Biochemist: An arginine sits between a glycine and a pair of isoleucines on one strand of our target, a thioredoxin family protein from Pseudodesulfovibrio.

The target sequence is MVKNIDPGMFDLELRTQDRPMLVAFLKRNDRYRMQEQALDDVARRYSGRVRCFLFDADFLEAAMKRFMVRGTPTFLLFEQGRETGRIIGETDSDGLDELLHSVLRSEPPAA

The binder, a nanobody, starts as QVQLVESGGGSVQAGGSLRLSCVASGDTFKIVAMGWFRQAPGKEREGVAALLTGGSPTYYADSVKGRFTVSLDNAKNTVYLQMNSLKPEDTALYYCAAHSSKIVFRLRPKFFKYWGQGTQVTVSA

A model of the two together, with the target as the first chain:
């Protein structure tokens, strides 16, 4: 299960970790479960390599203003303490995978 | 179809400034990001700067952060690159690029579908 993250936890995670962080901004609507499931799928696939979170619904509107998110769903990618990418609009696990695969050094070093 | 036309390239001495422009035309409503890439002779094309057309944060390569500024005029579908404090290593062919998919933005060539022909920037020592 993807954990919820609030503003305080977000700032802490951003400062203290060297792995990429993917944060989803979702509103509870007819399509919420499909988007949440896609996020869960990539969270499992990238376990240990990418941290995946769902922004806490109670803080969603303020967070959207903070990060210049104009609509939901939106997925933000952070590396080294800054935003390096985003997906705007509905996606699936393949779309999320395409984004996440591209920010890793393709593969962990084999040798 | 989207067409991109760059302008504003040229020759300048180190420490100088240039401003690049790129006008998008055609199906511009599909464009969700615009940005700049560059390629020096014998090197891979690399991302320089980009932004989302919806008024999002800007993205910069580390090598240009603090010296270059990307901006957008949505009414004219035009992205600009203000280049200050230019260095000889900034010499390259600069390309405008646009991204039109729901998957938005990494500052990497493979995410951008549409490309201009490029405008040369030459910085002499």
């Amino acid at each position: 299960m993807v954990k919820n993250i609030d503003p305080g936890m977000f700032d802490l995670e951003l400062r203290t970790q060297d792995r990429p962080m993917l944060v989803a901004f979702l509103k509870r609507n007819d399509r919420y479960r499909m988007q949440e499931q896609a996020l869960d799928d990539v969270a499992r696939r990238y376990s240990g390599r990418v941290r995946c979170f769902l922004f806490d619904a109670d803080f969603l509107e303020a967070a959207m203003k903070r990060f210049m998110v104009r609509g939901t769903p939106t997925f933000l990618l952070f590396e080294q303490g800054r935003e390096t990418g985003r997906i705007i609009g509905e996606t699936d696990s393949d779309g999320l995978d395409e984004l996440l695969h591209s920010v890793l050094r393709s593969e962990p070093p084999a040798a | 179809q989207v067409q991109l036309v760059e302008s504003g390239g040229g020759s300048v001495q180190a420490g100088g400034s240039l401003r690049l422009s790129c006008v998008a035309s055609g199906d511009t409503f599909k464009i969700v990001a615009m940005g700049w890439f560059r390629q020096a002779p014998g090197k891979e094309r690399e991302g320089v700067a980009a932004l989302l057309t919806g008024g999002s944060p800007t993205y910069y390569a580390d090598s240009v952060k603090g010296r270059f500024t990307v901006s957008l005029d949505n009414a004219k579908n035009t992205v600009y690159l203000q280049m200050n404090s230019l260095k000889p290593e900034d010499t390259a062919l600069y390309y405008c690029a646009a991204h039109s998919s729901k998957i938005v933005f990494r500052l990497r060539p493979k995410f951008f579908k549409y490309w201009g022909q490029g405008t040369q920037v030459t910085v002499s020592a």

How should I read the results?

Structural biologist: All structures and effects on binding are computed, and nothing has been measured. Numbering runs sequentially along each chain, with no antibody scheme. Each mutant is compared with the baseline, the best design so far.

Biochemist: What does P57R+I103H+F105N do, in the binder's CDR2 and CDR3 loops?

Structural biologist: The starting design cannot be placed reliably on the target, so the old contacts are unknown. The mutant is predicted to impair binding. Its placement is also uncertain, leaving no structural explanation.

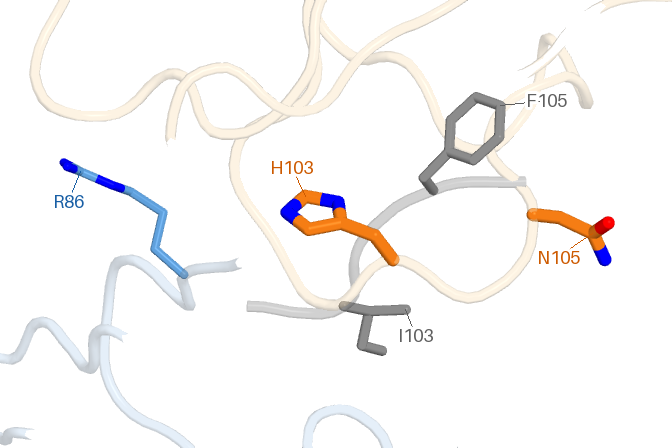
I103H and F105N near target R86, with the old binder laid onto the new pose; old side chains are gray, new ones orange and target residues blue. These views use one predicted model apiece and draw its polar contacts as dashes; the text counts only contacts that most of the models share.

Biochemist: And Y59S+V104Q+R106Y, in the same loops?

Structural biologist: Again the old residues have no known partners. These changes are predicted to destabilize the complex, though neither structure is dependable enough to say why.

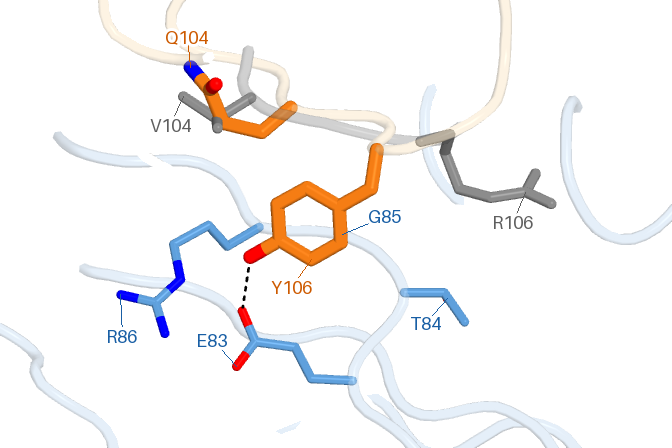
R106Y and V104Q near target E83 to R86, with the old binder laid onto the new pose.

Biochemist: What about P57I+V104E+F105T, also at positions without defined contacts?

Structural biologist: It is predicted to impair binding. The nanobody still finds no convincing position, so the cause is unclear.

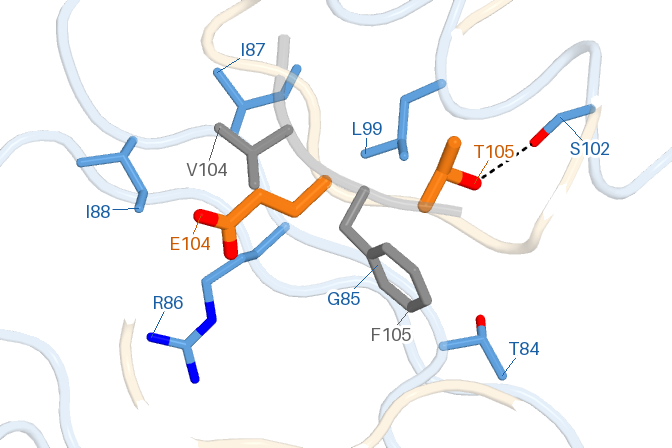
V104E and F105T with target T84 to I88, L99 and S102.

Biochemist: F105H+R106H+L107F changes consecutive CDR3 residues whose contacts are unknown. What happens?

Structural biologist: It is predicted to improve binding greatly and becomes the baseline. H105 hydrogen-bonds to target E79 and rests against T84 and L99. H106 bonds to target E83 and pairs backbones with T84, while F107 lies against target R82 and T84. Histidine offers both a flat ring and polar nitrogens, which plausibly suits this partly acidic surface, but no change can be credited alone.

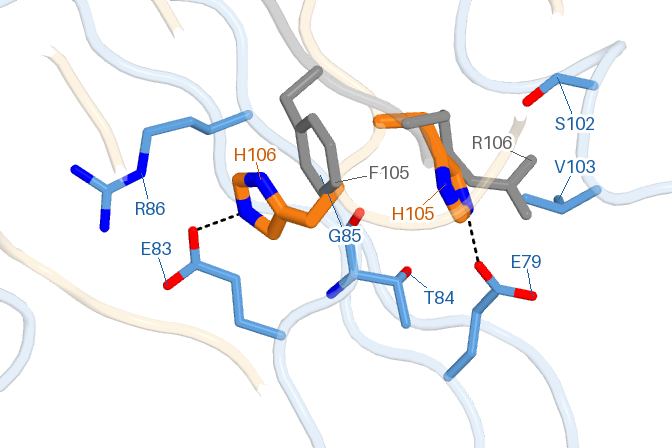
R106H and F105H with target E79, E83 to R86, S102 and V103.

Biochemist: Now take V32E+P57V+Y59R. What do the old residues touch?

Structural biologist: V32, in CDR1, grazes target I88. P57 rests on target M68, and Y59 hydrogen-bonds to target E83 and R86. The mutant is predicted to destabilize the complex severely, and no reliable placement survives. New charges near the target's greasy I88 and positive R86 could be responsible.

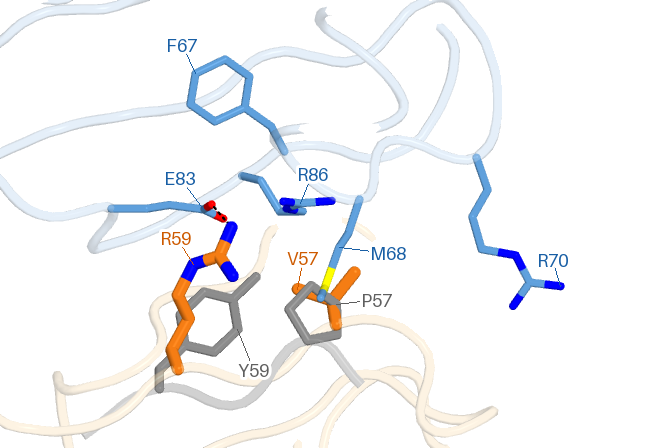
Y59R and P57V with target F67, M68, R70, E83 and R86.

Biochemist: How about G54R+K102N?

Structural biologist: G54, in CDR2, has no lasting partner. K102, in CDR3, contacts target I87, I88 and E90, pairing backbones with I88. The pair is predicted to improve binding and joins the baseline. N102 keeps that pairing and adds a bond to the I88 backbone, R54 brushes target R70, and binder K110 meets target S102. Asparagine's short amide may suit the exposed backbone, although its contribution isn't isolated.

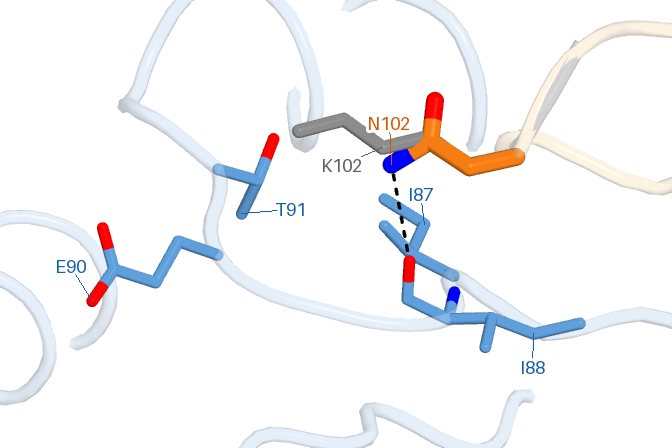
K102N with target I87, I88, E90 and T91.

Biochemist: What follows from G55E+S56G+P57A in CDR2?

Structural biologist: G55 skims target M68 and R70, S56 has no consistent contact, and P57 leans on M68. Binding is predicted to stay about the same. E55 lies against R70, G56 grazes M68 and A57 retains M68, while binder H105 loses target L99. Alanine seems an adequate substitute for proline here.

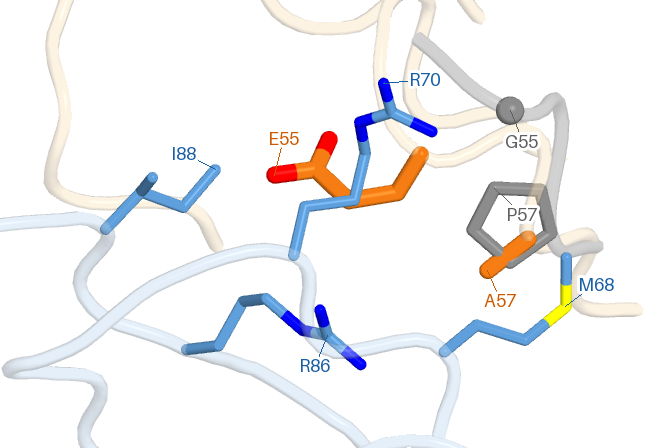
G55E and P57A with target M68, R70, R86 and I88.

Biochemist: And T28V+V32I+G55E?

Structural biologist: T28, in CDR1, is clear of the target, V32 grazes target I88, and G55 skims target M68 and R70. The predicted stability hardly moves. V28 stays clear, I32 still just reaches I88, and E55 meets R70 without a salt bridge. These positions look peripheral.

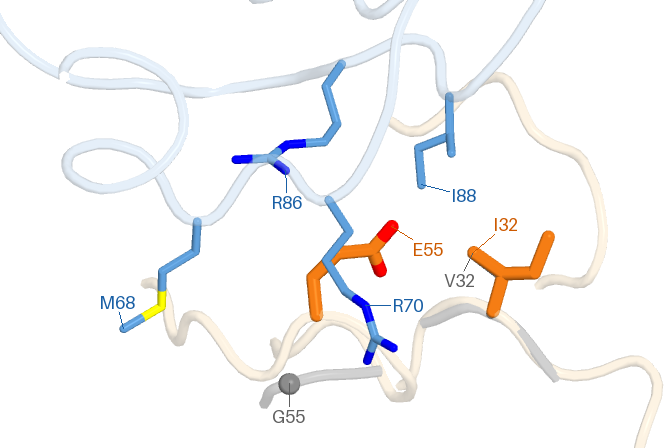
G55E and V32I with target M68, R70, R86 and I88.

Biochemist: What does V32I+S56G+H99T do?

Structural biologist: V32 has its light contact with target I88, while S56 and CDR3's H99 have no regular partners. This combination is predicted to stabilize the complex, so it becomes the baseline. I32 grazes I88, G56 brushes target M68 and T99 stays unengaged, which explains little. Elsewhere, binder L52 gains I88 and R54 gains a backbone hydrogen bond with target R70, so the loops may settle differently.

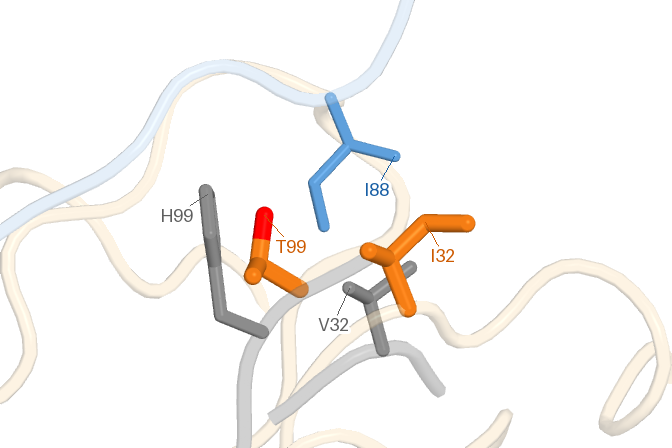
V32I and H99T with target I88.

Biochemist: What happens with N102G+H105N?

Structural biologist: N102 bonds to the backbone of target I88 and E90. H105 bonds to target E79 and the T84 backbone, and touches L99. The changes are predicted to impair binding. G102 keeps only the backbone pairing. N105 holds E79 but loses L99 and the T84 backbone bond, and binder H106 loses target E83. A new salt bridge from binder R108 to E79 apparently cannot compensate. Asparagine may be too small to fill the histidine's place.

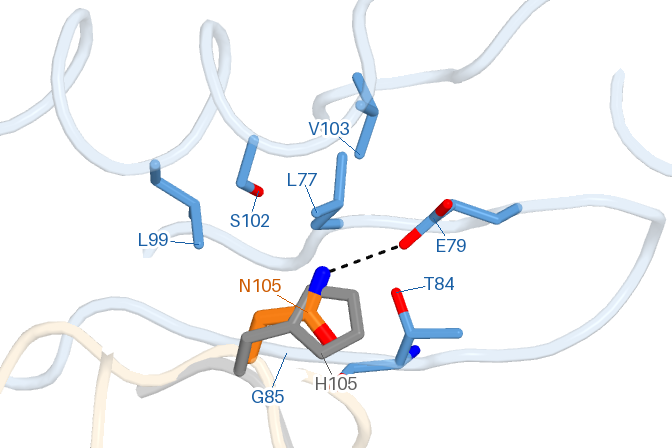
H105N with target L77, E79, T84, G85, L99, S102 and V103.

Biochemist: Consider P57H+V104S. P57 now touches target M68 and R86, and V104 pairs backbones with R86.

Structural biologist: That is predicted to impair binding sharply, and the binder's position becomes uncertain. Serine could make the same backbone bond, but valine favors an extended strand more. Histidine may also be too bulky at 57.

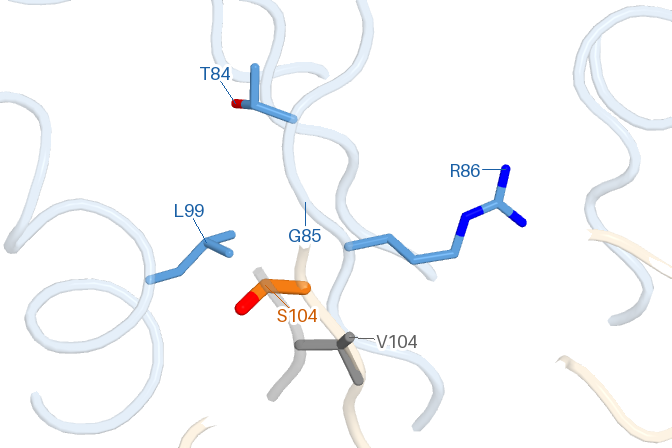
V104S with target T84, G85, R86 and L99.

Biochemist: And P57Y+H105R+F111N?

Structural biologist: P57 sits against target M68 and R86, H105 links target E79, T84 and L99, and CDR3's F111 covers target E98, L99 and S102. The complex is predicted to be strongly destabilized. R105 forms a salt bridge with E79, but N111 disengages. Y57 bonds to target E83, which binder Y59 loses. Giving up the aromatic cover on the helix and disturbing CDR2 may outweigh the new polar contacts.

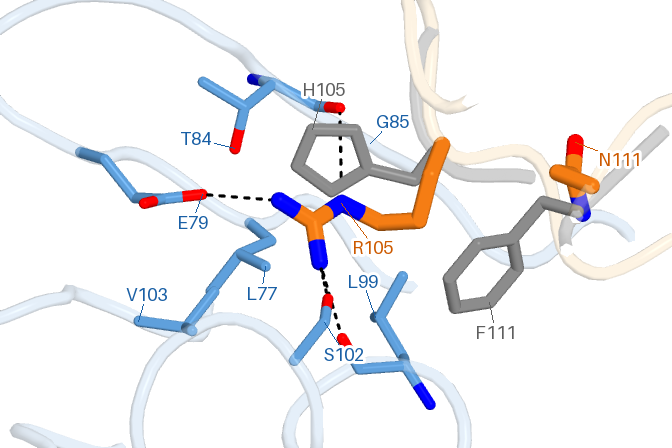
H105R and F111N with target L77, E79, T84, G85, L99, S102 and V103.

Biochemist: What about G55Y+H106W?

Structural biologist: G55 just reaches target R70. H106 lies along target E83 to G85, bonding to E83 and the T84 backbone. Predicted binding is essentially unchanged. Y55 rests on R70, and binder R54 loses its bond there. W106 gives up E83 but keeps the backbone pairing and covers T84 to R86. Target G85 has no side chain, which probably leaves room for a broad ring.

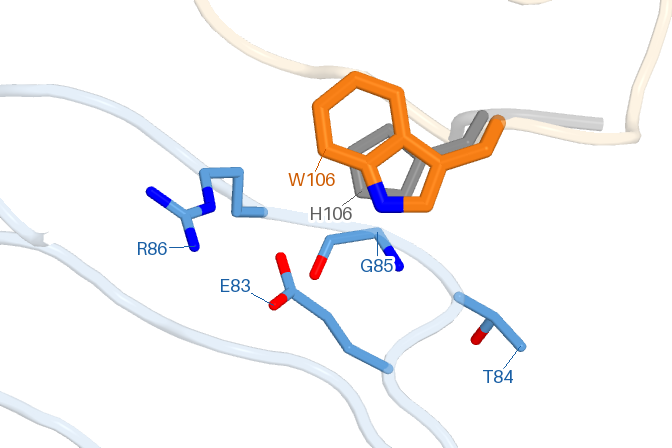
H106W with target E83 to R86.

Biochemist: How does I31L+N102G+H106Y fare?

Structural biologist: I31, in CDR1, has no persistent partner, N102 holds the backbone of target I88 and E90, and H106 spans target E83 to G85. The complex is predicted to be about as stable as before. L31 stays free, G102 keeps the I88 pairing, and Y106 bonds to target E83 and R86, while binder L52 loses I88. So the side chain at 102 seems dispensable, at least alongside this tyrosine.

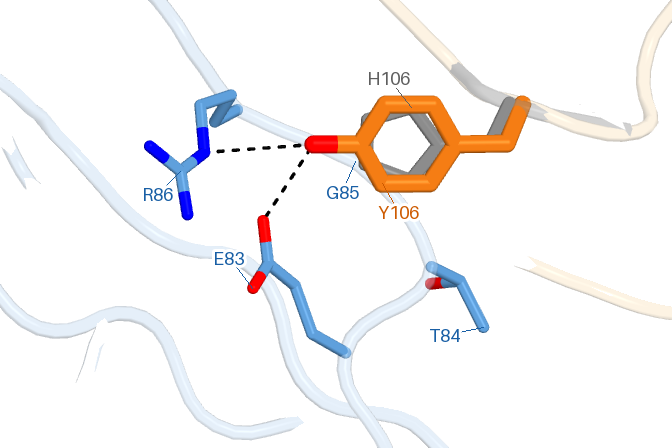
H106Y with target E83 to R86.

Biochemist: Suppose we take H105L+H106F, where the histidine side chains bond to target E79 and E83, respectively.

Structural biologist: The pair is predicted to destabilize the complex. L105 touches target L99 and V103 but makes no hydrogen bonds. Binder F107 loses target T84 and F111 loses L99, though R108 gains a salt bridge to E79. F106 sits much as the tolerated tryptophan does, so I suspect position 105.

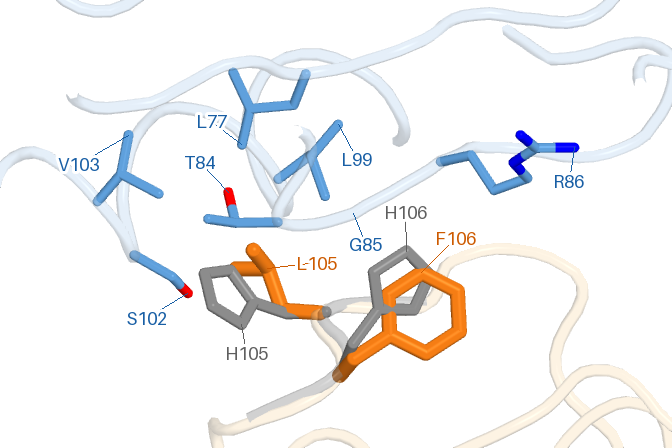
H105L and H106F with target L77, T84 to R86, L99, S102 and V103.

Biochemist: What about L52P+I103M?

Structural biologist: L52 lies against target R86 and I88, and I103 nestles among target I87, G95 and L99, between strand and helix. These changes are predicted to impair binding heavily. P52 leaves the target. M103 keeps its neighbors and adds target E98, but binder H105 loses the T84 backbone and H106 loses E83. Proline may distort CDR2, or the longer methionine may displace CDR3.

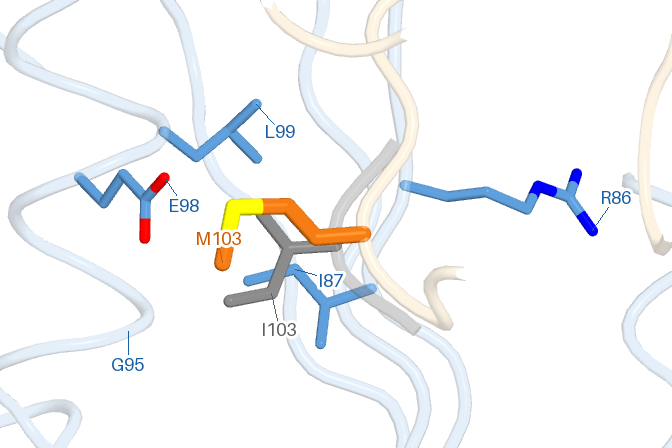
I103M with target R86, I87, G95, E98 and L99.

Biochemist: And I103L+F107Y+R108Y?

Structural biologist: I103 occupies that groove, F107 touches target R82 and T84, and R108 bonds to the target's S102 backbone beside V103. They are predicted to destabilize the complex greatly. L103 adds target E98, Y107 trades R82 for target P109, and Y108 loses the bond while touching target V103 and S106. Binder H106 loses target E83 and G85. Despite new bonds from binder H105 and K110, the loop seems to fit the strand less well.

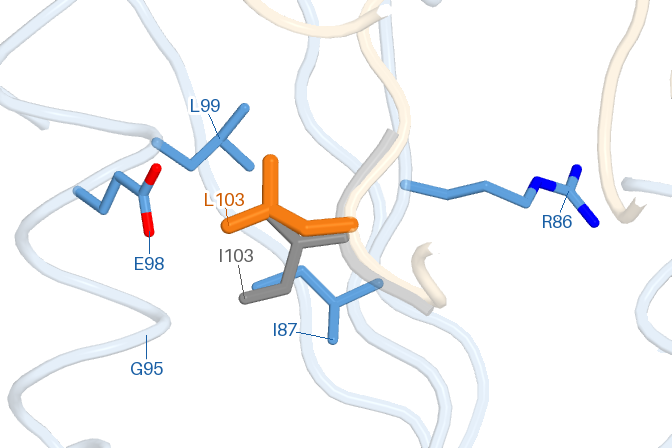
I103L with target R86, I87, G95, E98 and L99.

Biochemist: What does R54I+N102M+H105L do?

Structural biologist: The old residues all make hydrogen bonds with the target: R54 with R70, N102 with I88 and E90, and H105 with E79 and T84. The mutant is predicted to impair binding severely. I54 and M102 touch I88, with the backbone pairing at 102 intact, and L105 retains only target L99. Binder F107 loses its contacts, and binder K65 approaches the like-charged target R82. Greasy side chains probably cannot replace those polar anchors.

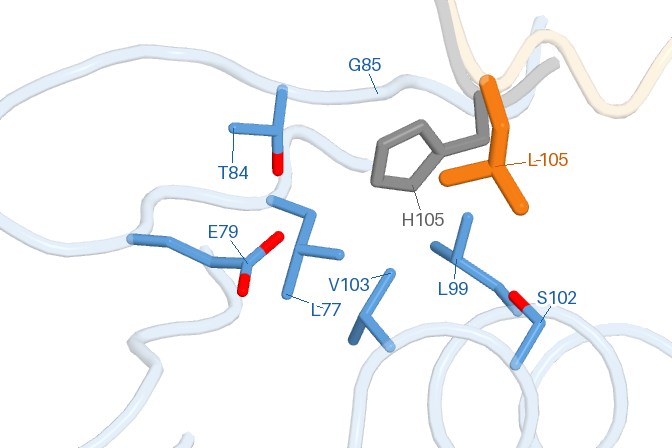
H105L with target L77, E79, T84, G85, L99, S102 and V103.

Biochemist: And L52I+G56N, where L52 touches target R86 and I88 and G56 grazes target M68?

Structural biologist: It is predicted to leave binding much as it is. I52 keeps R86 but not I88, N56 still grazes M68, and binder R54 loses its bond to target R70. Those lost contacts appear secondary.

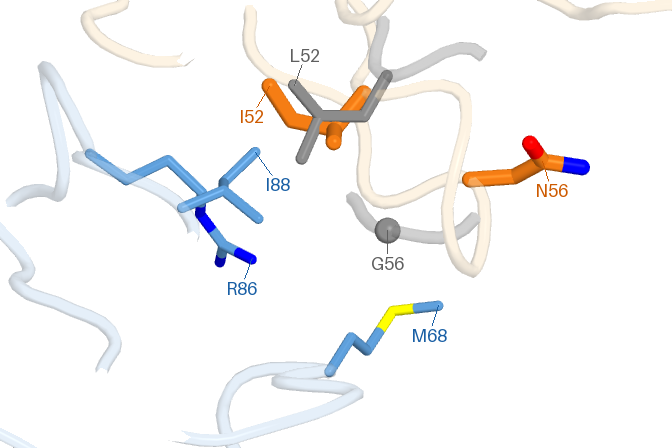
L52I and G56N with target M68, R86 and I88.

Biochemist: Which design is best overall?

Structural biologist: The baseline carrying V32I+G54R+S56G+H99T+K102N+F105H+R106H+L107F. It is predicted to improve binding greatly over the start, with a confidently modelled interface.

Its sequence is QVQLVESGGGSVQAGGSLRLSCVASGDTFKIIAMGWFRQAPGKEREGVAALLTRGGPTYYADSVKGRFTVSLDNAKNTVYLQMNSLKPEDTALYYCAATSSNIVHHFRPKFFKYWGQGTQVTVSA

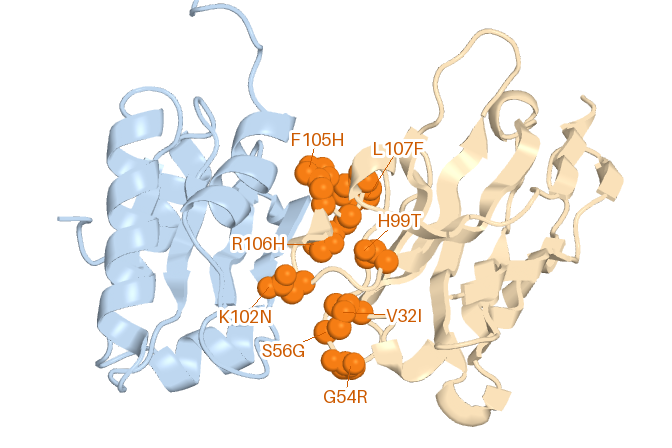
The final complex, with the target pale blue, the binder pale orange and side chains that differ from the start as orange spheres.

Biochemist: So what does this target want from a binder?

Structural biologist: The predictions favor a CDR3 that runs along the target's strand, with binder positions 102, 104 and 106 pairing backbones with I88, R86 and T84. They favor valine at 104, isoleucine at 103 in the groove, and histidine at 105 to join target E79, T84 and L99. Position 106 accepts histidine, tyrosine or tryptophan. Binder F107 against target R82, with R108 and F111 on the helix, completes that side.

Beside it, they favor an aliphatic residue at binder 52, a small one at 57 against target M68, and Y59 on target E83. Framework residues Y60 and D62 hold target R82 through a backbone bond and a salt bridge. Positions 55 and 56 are permissive.

They disfavor replacing H105, bulk at 57, proline at 52, polar substitutes for V104 or F111, and reshaping I103. Those changes all come in combinations, so each warning is an inference.